# A nanobody against Weissella sigma-70

The target is the RNA polymerase subunit sigma-70 from Weissella, possibly just one domain: MLSILEQEKELDVKQKQKNVKEFFEKELPIIMIRAHTSYIDLESPLIDDMPKVKHNDNTTDTKLTVYMQSKIWLSQILEAMQAVPERPRAFLKYQYLQRLKWLEIEDITGYSSRSGLHFLNQGFISFANAFVDIYDFRAWLN

The starting binder is a 114-residue nanobody: QVQLQESGGGLVQAGGSLRLSCAASGSNIARLSVGWYRQAPGKQREFVAISYRRIMFYAGSVKGRFTISRDNAKNTVYLQMNSLEPEDTAVYYCNVPKFKTDYWGQGTQVTVSA

Folding the sequences together gives this model.
Amino acid sequence: MLSILEQEKELDVKQKQKNVKEFFEKELPIIMIRAHTSYIDLESPLIDDMPKVKHNDNTTDTKLTVYMQSKIWLSQILEAMQAVPERPRAFLKYQYLQRLKWLEIEDITGYSSRSGLHFLNQGFISFANAFVDIYDFRAWLN
Amino acid sequence: QVQLQESGGGLVQAGGSLRLSCAASGSNIARLSVGWYRQAPGKQREFVAISYRRIMFYAGSVKGRFTISRDNAKNTVYLQMNSLEPEDTAVYYCNVPKFKTDYWGQGTQVTVSA
């Protein structure tokens, strides 16, 4: 009984990590494109004056809404990342925001790829916990 | 899971004012984006306003007439609607947009007579 529950809990953690990884790989780039935001500008721990939108033409409300909503989601993503412990947070930023190759990350940090993977996995869980009000990555049935 | 309840709709003459309220439960809105949408009969639901922390953004058709505000202590968002026009007649919905899933209230009817 207890062993079965422990196995189910371990699978839930692995599925949550997979879901967060997929979010960073597939959804975040789309959000950044729609928000017209470069990956390197995402270092701010606080979103001041967001969204900063220039309304200089006849852009439809639908197009502006997508842009503004993407800016808001990006702000919430950054806020959740600031709740991630410093070392895992740095690896998330290197891998998924700056999109550095693993060799570059090892050069910058001095950590092996094995250690980096552990930090990334820790970062995924911490991010998921901080982001739960926006999206519940525990929905491992999706 | 967020539950949203709108109130404050009704019948008002053109030029009048109404204040809508959106009371949230099940989640603290202080860190959430909360918005208003509206849908007139036979039309698609359209954006009205959104509030996120200190930021407010409005559809062009309501800018300057409508004001969104929030009271985080009451977990409530407001839409102050001034200088109402018959074209503002619609069911107004409160919305919390979460990634992949939006939460909606049941709506409150606003009717503006000429």
């Amino acid at each position: 009984m207890l062993s079965i529950l422990e196995q189910e809990k371990e699978l839930d953690v692995k599925q949550k990590q997979k879901n967060v990884k997929e979010f960073f790989e597939k959804e975040l780039p789309i959000i950044m494109i729609r928000a017209h935001t470069s990956y390197i500008d995402l270092e701010s721990p606080l979103i001041d004056d967001m969204p900063k939108v220039k309304h200089n033409d006849n852009t439809t409300d639908t197009k502006l809404t997508v842009y503004m909503q993407s800016k808001i989601w990006l702000s919430q993503i950054l806020e959740a990342m600031q709740a991630v412990p410093e070392r895992p947070r740095a690896f998330l930023k290197y891998q998924y925001l700056q999109r550095l190759k693993w060799l570059e990350i090892e050069d910058i940090t001095g950590y092996s790829s094995r250690s980096g993977l552990h930090f990334l996995n820790q970062g995924f869980i911490s991010f998921a916990n901080a982001f739960v009000d926006i999206y519940d990555f525990r929905a491992w049935l999706n | 899971q967020v539950q949203l309840q709108e109130s404050g709709g009704g019948l008002v003459q053109a030029g009048g004012s109404l204040r809508l309220s959106c009371a949230a439960s099940g989640s603290n809105i202080a860190r959430l984006s909360v918005g208003w949408y509206r849908q007139a009969p036979g039309k698609q639901r359209e954006f009205v306003a959104i509030s996120y922390r200190r930021i407010m953004f409005y559809a062009g058709s309501v800018k300057g007439r409508f004001t969104i505000s929030r009271d985080n202590a009451k977990n409530t968002v407001y839409l102050q609607m001034n200088s109402l026009e018959p074209e503002d007649t619609a069911v107004y919905y409160c919305n919390v947009p979460k990634f992949k899933t939006d939460y909606w209230g049941q709506g409150t009817q606003v009717t503006v007579s000429a």

The site is mostly helical. One target stretch runs from Asp61 to Glu79, presenting Met68, Ile72 and Gln76. Phe23, Trp73, Phe131, Ile134 and Tyr135 form a hydrophobic patch near Asp133, and a loop contributes Met50 and Pro51. Numbering is sequential along each chain, without an antibody numbering scheme.

All structures and binding outcomes here are computed, not measured. Each round is compared with the reference, the best design so far.

## The three CDR loops

Round 1 combines A30S, F57G and P97K, and the outcome is a predicted gain in binding. In CDR2, Phe57 rests against target His55, Leu64 and Met68, whereas Gly57 only grazes Met68. The binder shifts: its Ile50 reaches Met68, Ile55 reaches Ile72, and Tyr52 hydrogen-bonds to Glu79, although Lys100 leaves target Tyr135. Removing the ring may allow this reseating, but no swap is isolated. In CDR3, Lys97 inherits proline's contact with target Gln69, while CDR1 position 30 makes no steady contact either way. This variant becomes the reference.

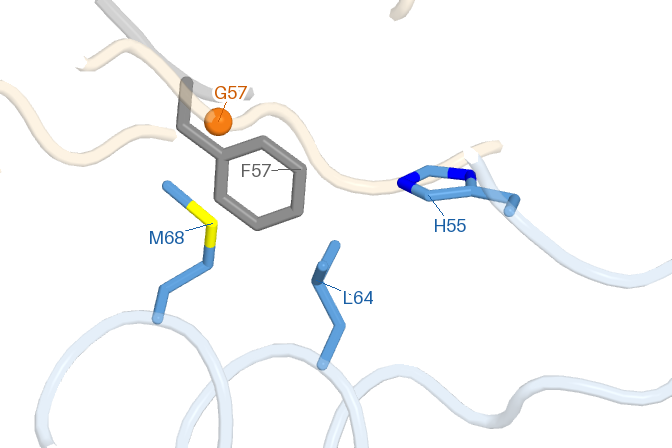
F57G near target His55, Leu64 and Met68, with the old side chain gray, the new one orange and target residues blue. Throughout, dashed lines are the polar contacts of just the one model drawn; the text goes by what most predictions agree on, which may be fewer bonds.

Round 2 adds R53K and F99I, and in simulations the variant is predicted to bind more favorably than the reference. Lys53 in CDR2 keeps arginine's salt bridge to target Glu79. In CDR3, Ile99 gives up phenylalanine's contacts with target Glu27 and Ile31, adds Phe131, and keeps Phe23, Trp73, Ile134 and Tyr135, including a backbone hydrogen bond to Ile134. A compact, branched side chain may fit this patch better. Binder Lys97 gains a backbone hydrogen bond with Trp73 and Lys100 returns to Tyr135, though Ile55 leaves Ile72. Both swaps carry forward.

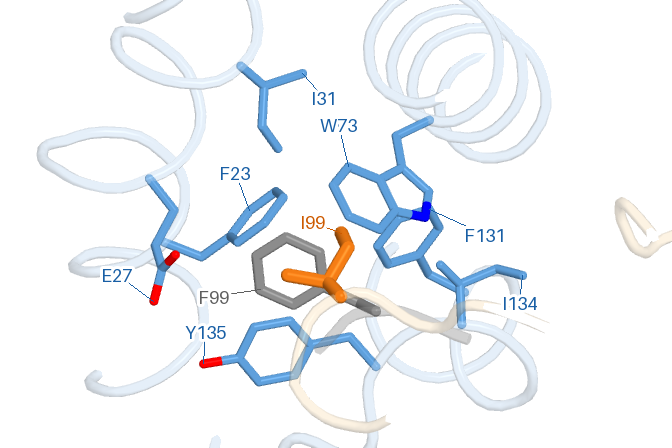
F99I among target Phe23, Glu27, Ile31, Trp73, Phe131, Ile134 and Tyr135.

## The helix face around target Ile72

With Y52V and A59Y in place in round 3, the binder is predicted to fall far short of the reference. Tyr52 lies across target Ile72 and Gln76, a span valine probably cannot cover. Ala59, also in CDR2, only brushes target Asp61, and tyrosine adds considerable bulk there. No reliable pose emerges, so both explanations are conjecture.

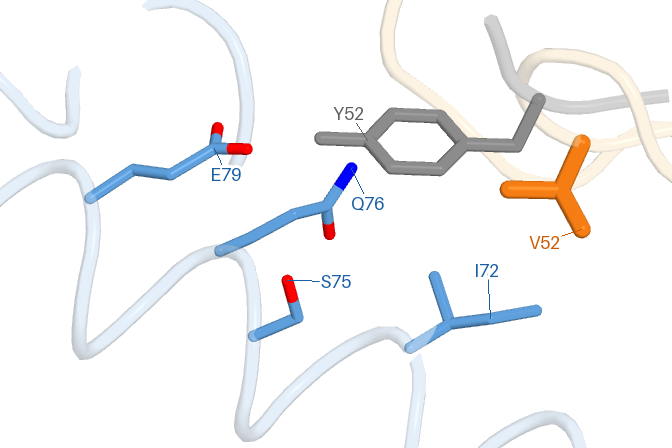
Y52V beside target Ile72, Ser75, Gln76 and Glu79.

Carrying Y52K and K97D in round 4, the binder is expected to bind far worse, and its placement is uncertain. Lysine has length but lacks the flat ring that covers target Ile72. Aspartate reverses the charge at binder position 97 and shortens the side chain that meets target Gln69. Either change could be responsible.

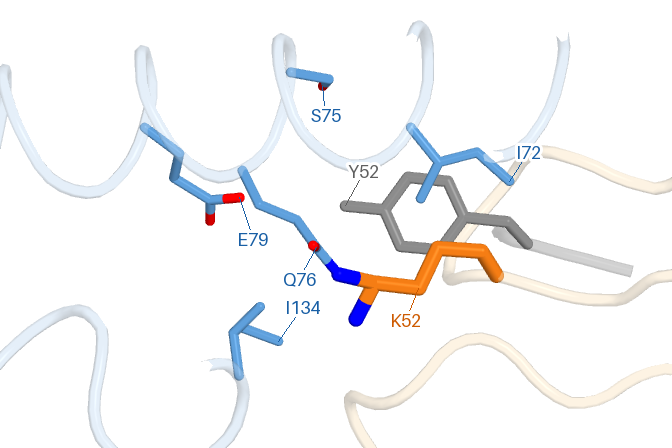
Y52K near target Ile72, Ser75, Gln76, Glu79 and Ile134.

Round 5 pairs R31S with Y52K, and predicted binding is greatly diminished, again without a dependable pose. In the reference, CDR1 Arg31 makes a backbone hydrogen bond with target Gln76 and a salt bridge with Asp133. Serine cannot form that bridge, but the recurring loss of binder Tyr52 is also a suspect.

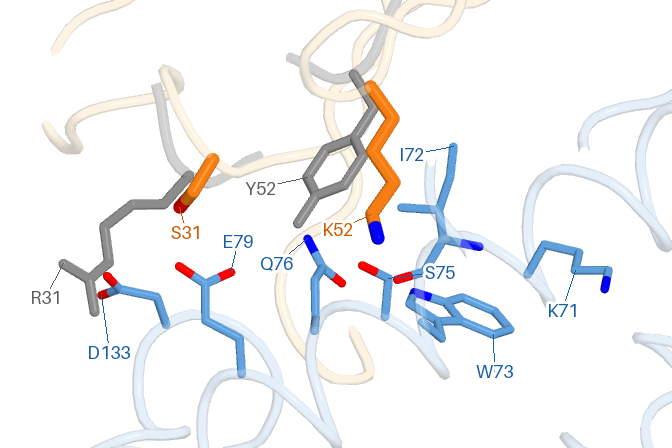
Y52K and R31S, laid onto the earlier design's pose, near target Ile72, Gln76, Glu79 and Asp133.

## CDR1 and its neighbors

The outcome of R31K, L32G and I50L in round 6 is a large predicted loss of binding. Lys31 keeps the bond to target Gln76 but not the bridge to Asp133. Gly32 drops leucine's light contacts with Asp133 and Ile134, and may loosen CDR1. Leu50 adds target Met50 to its existing partners, Met68 and Ile72. Elsewhere, binder Lys97 and Ile99 lose their backbone hydrogen bonds, and binder Lys63 approaches the like-charged target Lys52. Extra packing apparently cannot offset these disruptions.

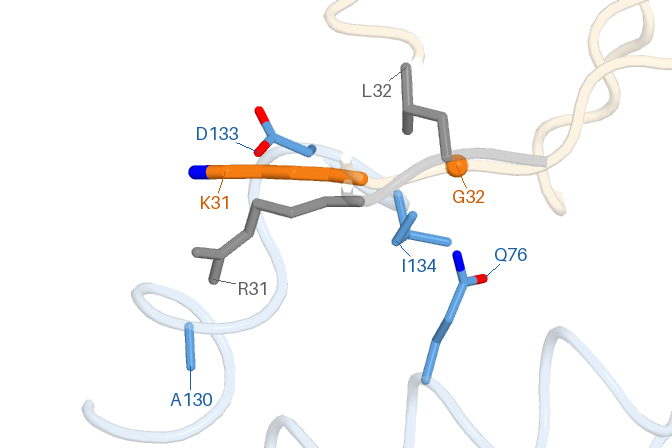
R31K and L32G near target Gln76, Ala130, Asp133 and Ile134.

Round 7 introduces S33Y and K97L, and in simulations the variant is predicted to bind far less favorably, with no trustworthy pose. Little Ser33 hydrogen-bonds to target Gln69 and sits against Ile72, where a tyrosine may not fit. Leucine removes the charge from binder position 97, which also adjoins Gln69.

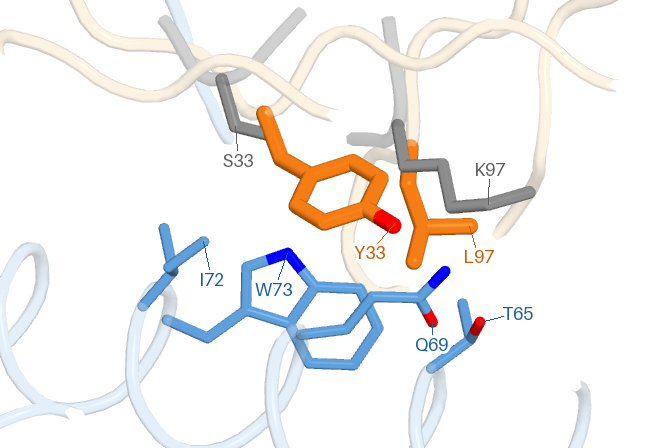
S33Y and K97L near target Thr65, Gln69, Ile72 and Trp73.

With R31S and I55N in round 8, the binder appears to match the reference in predicted binding, and neither swap is kept. Ser31 loses the bridge to target Asp133 but retains the bond to Gln76, which needs only its backbone. Asn55 keeps isoleucine's contact with target Ile47 and loses Met50. The salt bridge therefore seems dispensable, pointing to Y52K as the likelier problem in round 5.

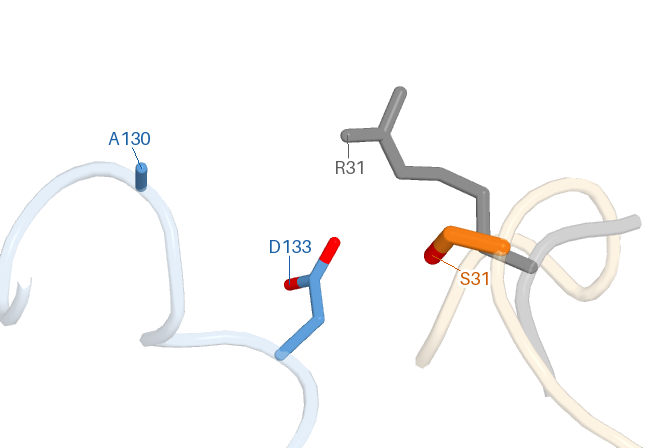
R31S beside target Ala130 and Asp133.

## The hydrophobic contacts of CDR2 and CDR3

Carrying Y52V and I99T in round 9, the binder is predicted to bind far worse and cannot be placed with confidence. Threonine branches like isoleucine but would bring a hydroxyl to the oily patch around target Trp73 and Ile134. Its cost is unknown, because the binder also loses Tyr52.

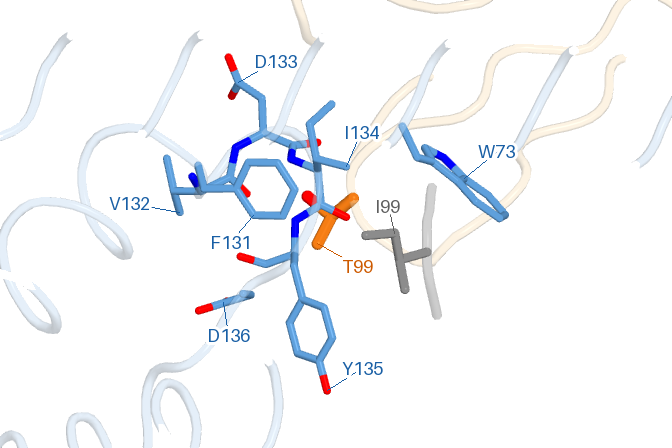
I99T, laid onto the earlier design's pose, near target Trp73, Phe131, Ile134 and Tyr135.

Round 10 makes I50V and G57R, and modelled binding is diminished. One carbon shorter than isoleucine, Val50 loses target Met68 and scarcely reaches Ile72. Arg57 lies against target Met50 and Met68 and hydrogen-bonds to the Met50 backbone, while binder Leu32 settles against Asp133. These additions may not repay the thinner packing on the helix, or arginine may carry its own cost.

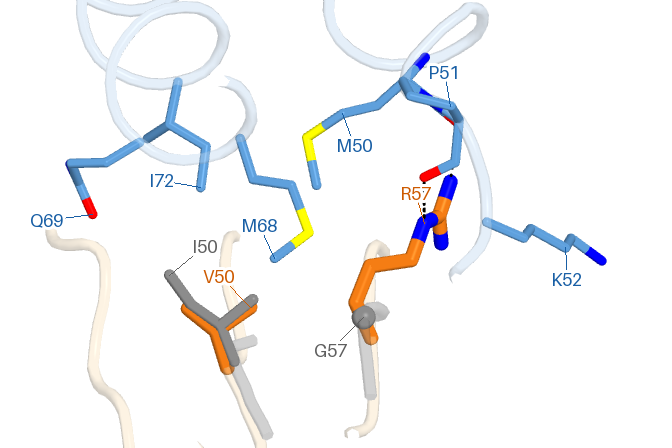
G57R and I50V near target Met50, Pro51, Met68 and Ile72.

The outcome of S33N and Y52T in round 11 is a steep drop in predicted binding. Asn33 hydrogen-bonds to target Gln76, abandoning serine's partners Gln69 and Ile72. Thr52 still touches Ile72 but misses Gln76. The binder moves, and its Arg31 and Lys97 lose their backbone hydrogen bonds. The original pairing of small serine and broad tyrosine seems to keep the loops aligned on the helix.

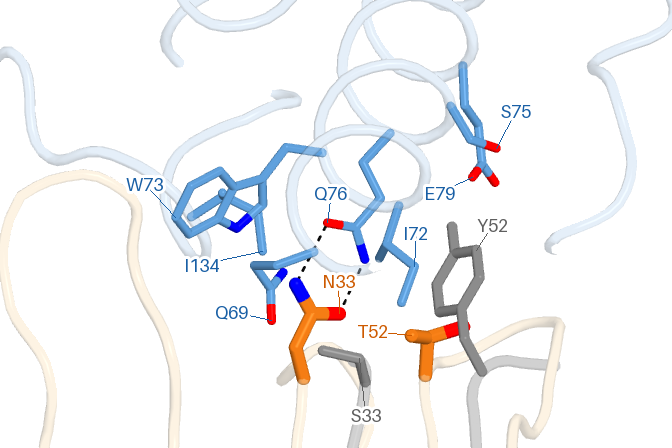
S33N and Y52T near target Gln69, Ile72, Trp73 and Gln76.

## CDR2 and the target's Met50 loop

Round 12 brings I55F and A59G, and in simulations the variant is expected to bind more favorably than the reference. Ile55 touches target Ile47 and Met50, whereas Phe55 contacts Met50, Pro51 and Met68, spanning loop and helix. Aromatic rings pack well against methionine and proline, making this the plausible source of the gain, although it is not tested alone. Gly59, like alanine, merely skims target Asp61, and binder Glu46 draws near that same acid, a possible repulsion. This variant becomes the reference.

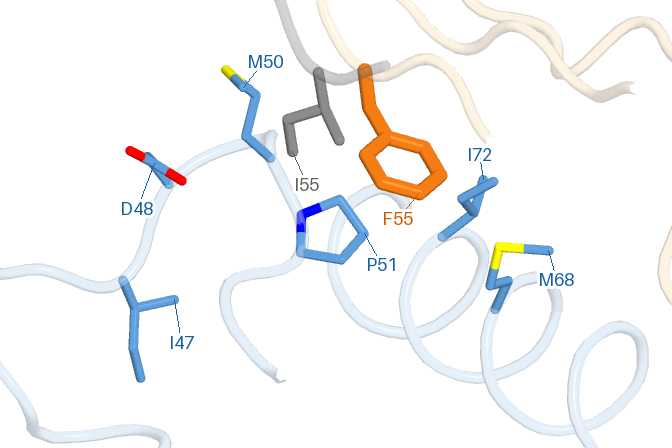
I55F among target Ile47, Met50, Pro51, Met68 and Ile72.

With R31K, F55L and Y58F in round 13, the binder is expected to underperform the reference by a wide margin. This time Lys31 preserves both of arginine's interactions. Leu55 loses target Pro51 and Met68 and hardly meets Met50, Phe58 loses tyrosine's faint contact with target Leu64, and the pose shifts. The contacts suggest that losing the ring at binder position 55 matters most.

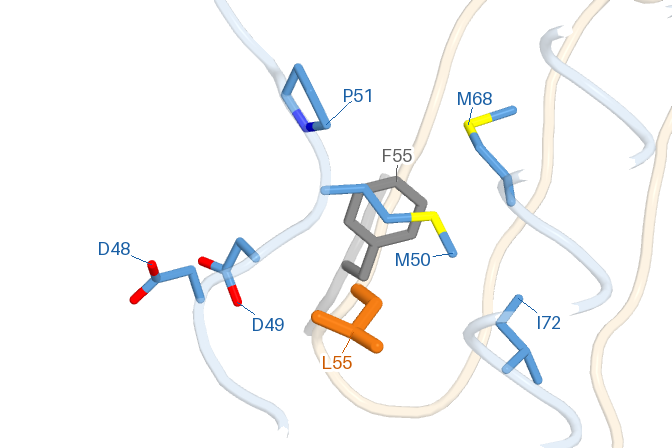
F55L near target Met50, Pro51, Met68 and Ile72.

Carrying Y52T and F55Y in round 14, the binder is predicted to bind far worse, with no credible pose. Tyr55 keeps a ring but adds a hydroxyl near the target's nonpolar Met50 and Pro51. That hydroxyl cannot be judged here, since every replacement of binder Tyr52 accompanies a large predicted loss.

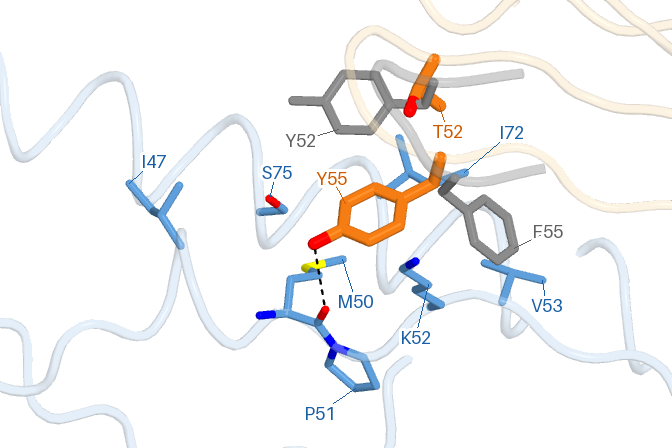
F55Y and Y52T near target Met50, Pro51, Ile72 and Ser75.

Round 15 combines G57R, G59Y and I99R, and predicted binding is sharply diminished, leaving the pose unresolved. Two CDR2 glycines near target Met68 and Asp61 become bulky, and a charge replaces binder Ile99 at the hydrophobic patch. Burying arginine there is probably costly, but the other swaps each appear in an earlier losing variant too.

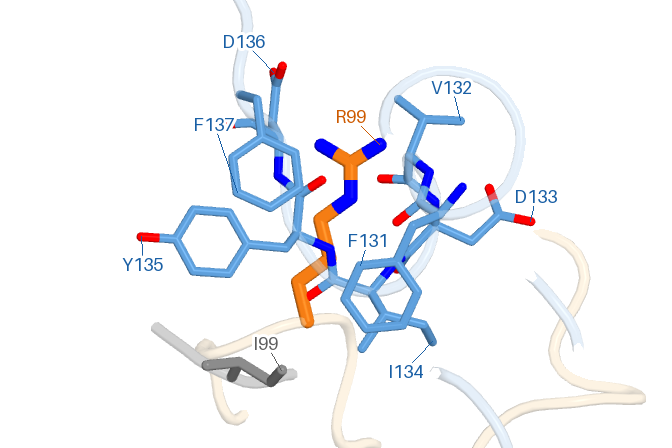
I99R, laid onto the earlier design's pose, near target Phe131, Asp133, Ile134 and Tyr135.

## What this target wants

The best design comes from round 12 and carries A30S, R53K, I55F, F57G, A59G, P97K and F99I: QVQLQESGGGLVQAGGSLRLSCAASGSNISRLSVGWYRQAPGKQREFVAISYKRFMGYGGSVKGRFTISRDNAKNTVYLQMNSLEPEDTAVYYCNVKKIKTDYWGQGTQVTVSA

It has a confidently modelled interface and is predicted to bind far better than the starting nanobody.

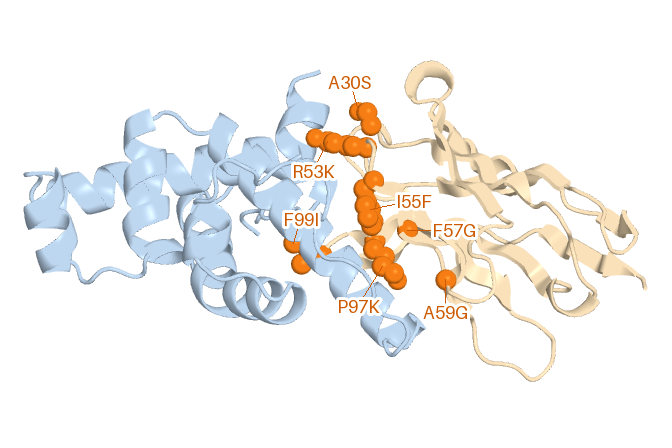
The final complex, with the target pale blue, the binder pale orange and side chains that differ from the start as orange spheres.

The predictions favor a close hydrophobic fit across three areas, although the swaps always come in groups, so individual preferences are inferred. On the helix, binder Tyr52 covers target Ile72 and Gln76, supported by Ile50 and a small, polar Ser33. At the loop, binder Phe55 spans target Met50, Pro51 and Met68. At the patch around target Trp73 and Ile134, binder position 99 suits a nonpolar side chain, preferably isoleucine, with its backbone hydrogen bond intact.

Around these, the models favor lysine at binder position 97 and positive charges facing target acids, with Lys53 meeting Glu79 and Lys100 meeting Glu27. The bridge from binder Arg31 to target Asp133 appears optional. The predictions argue against replacing Tyr52, shrinking Ile50 or Phe55, adding bulk at binder positions 33, 57 and 59, or putting a polar or charged side chain at position 99.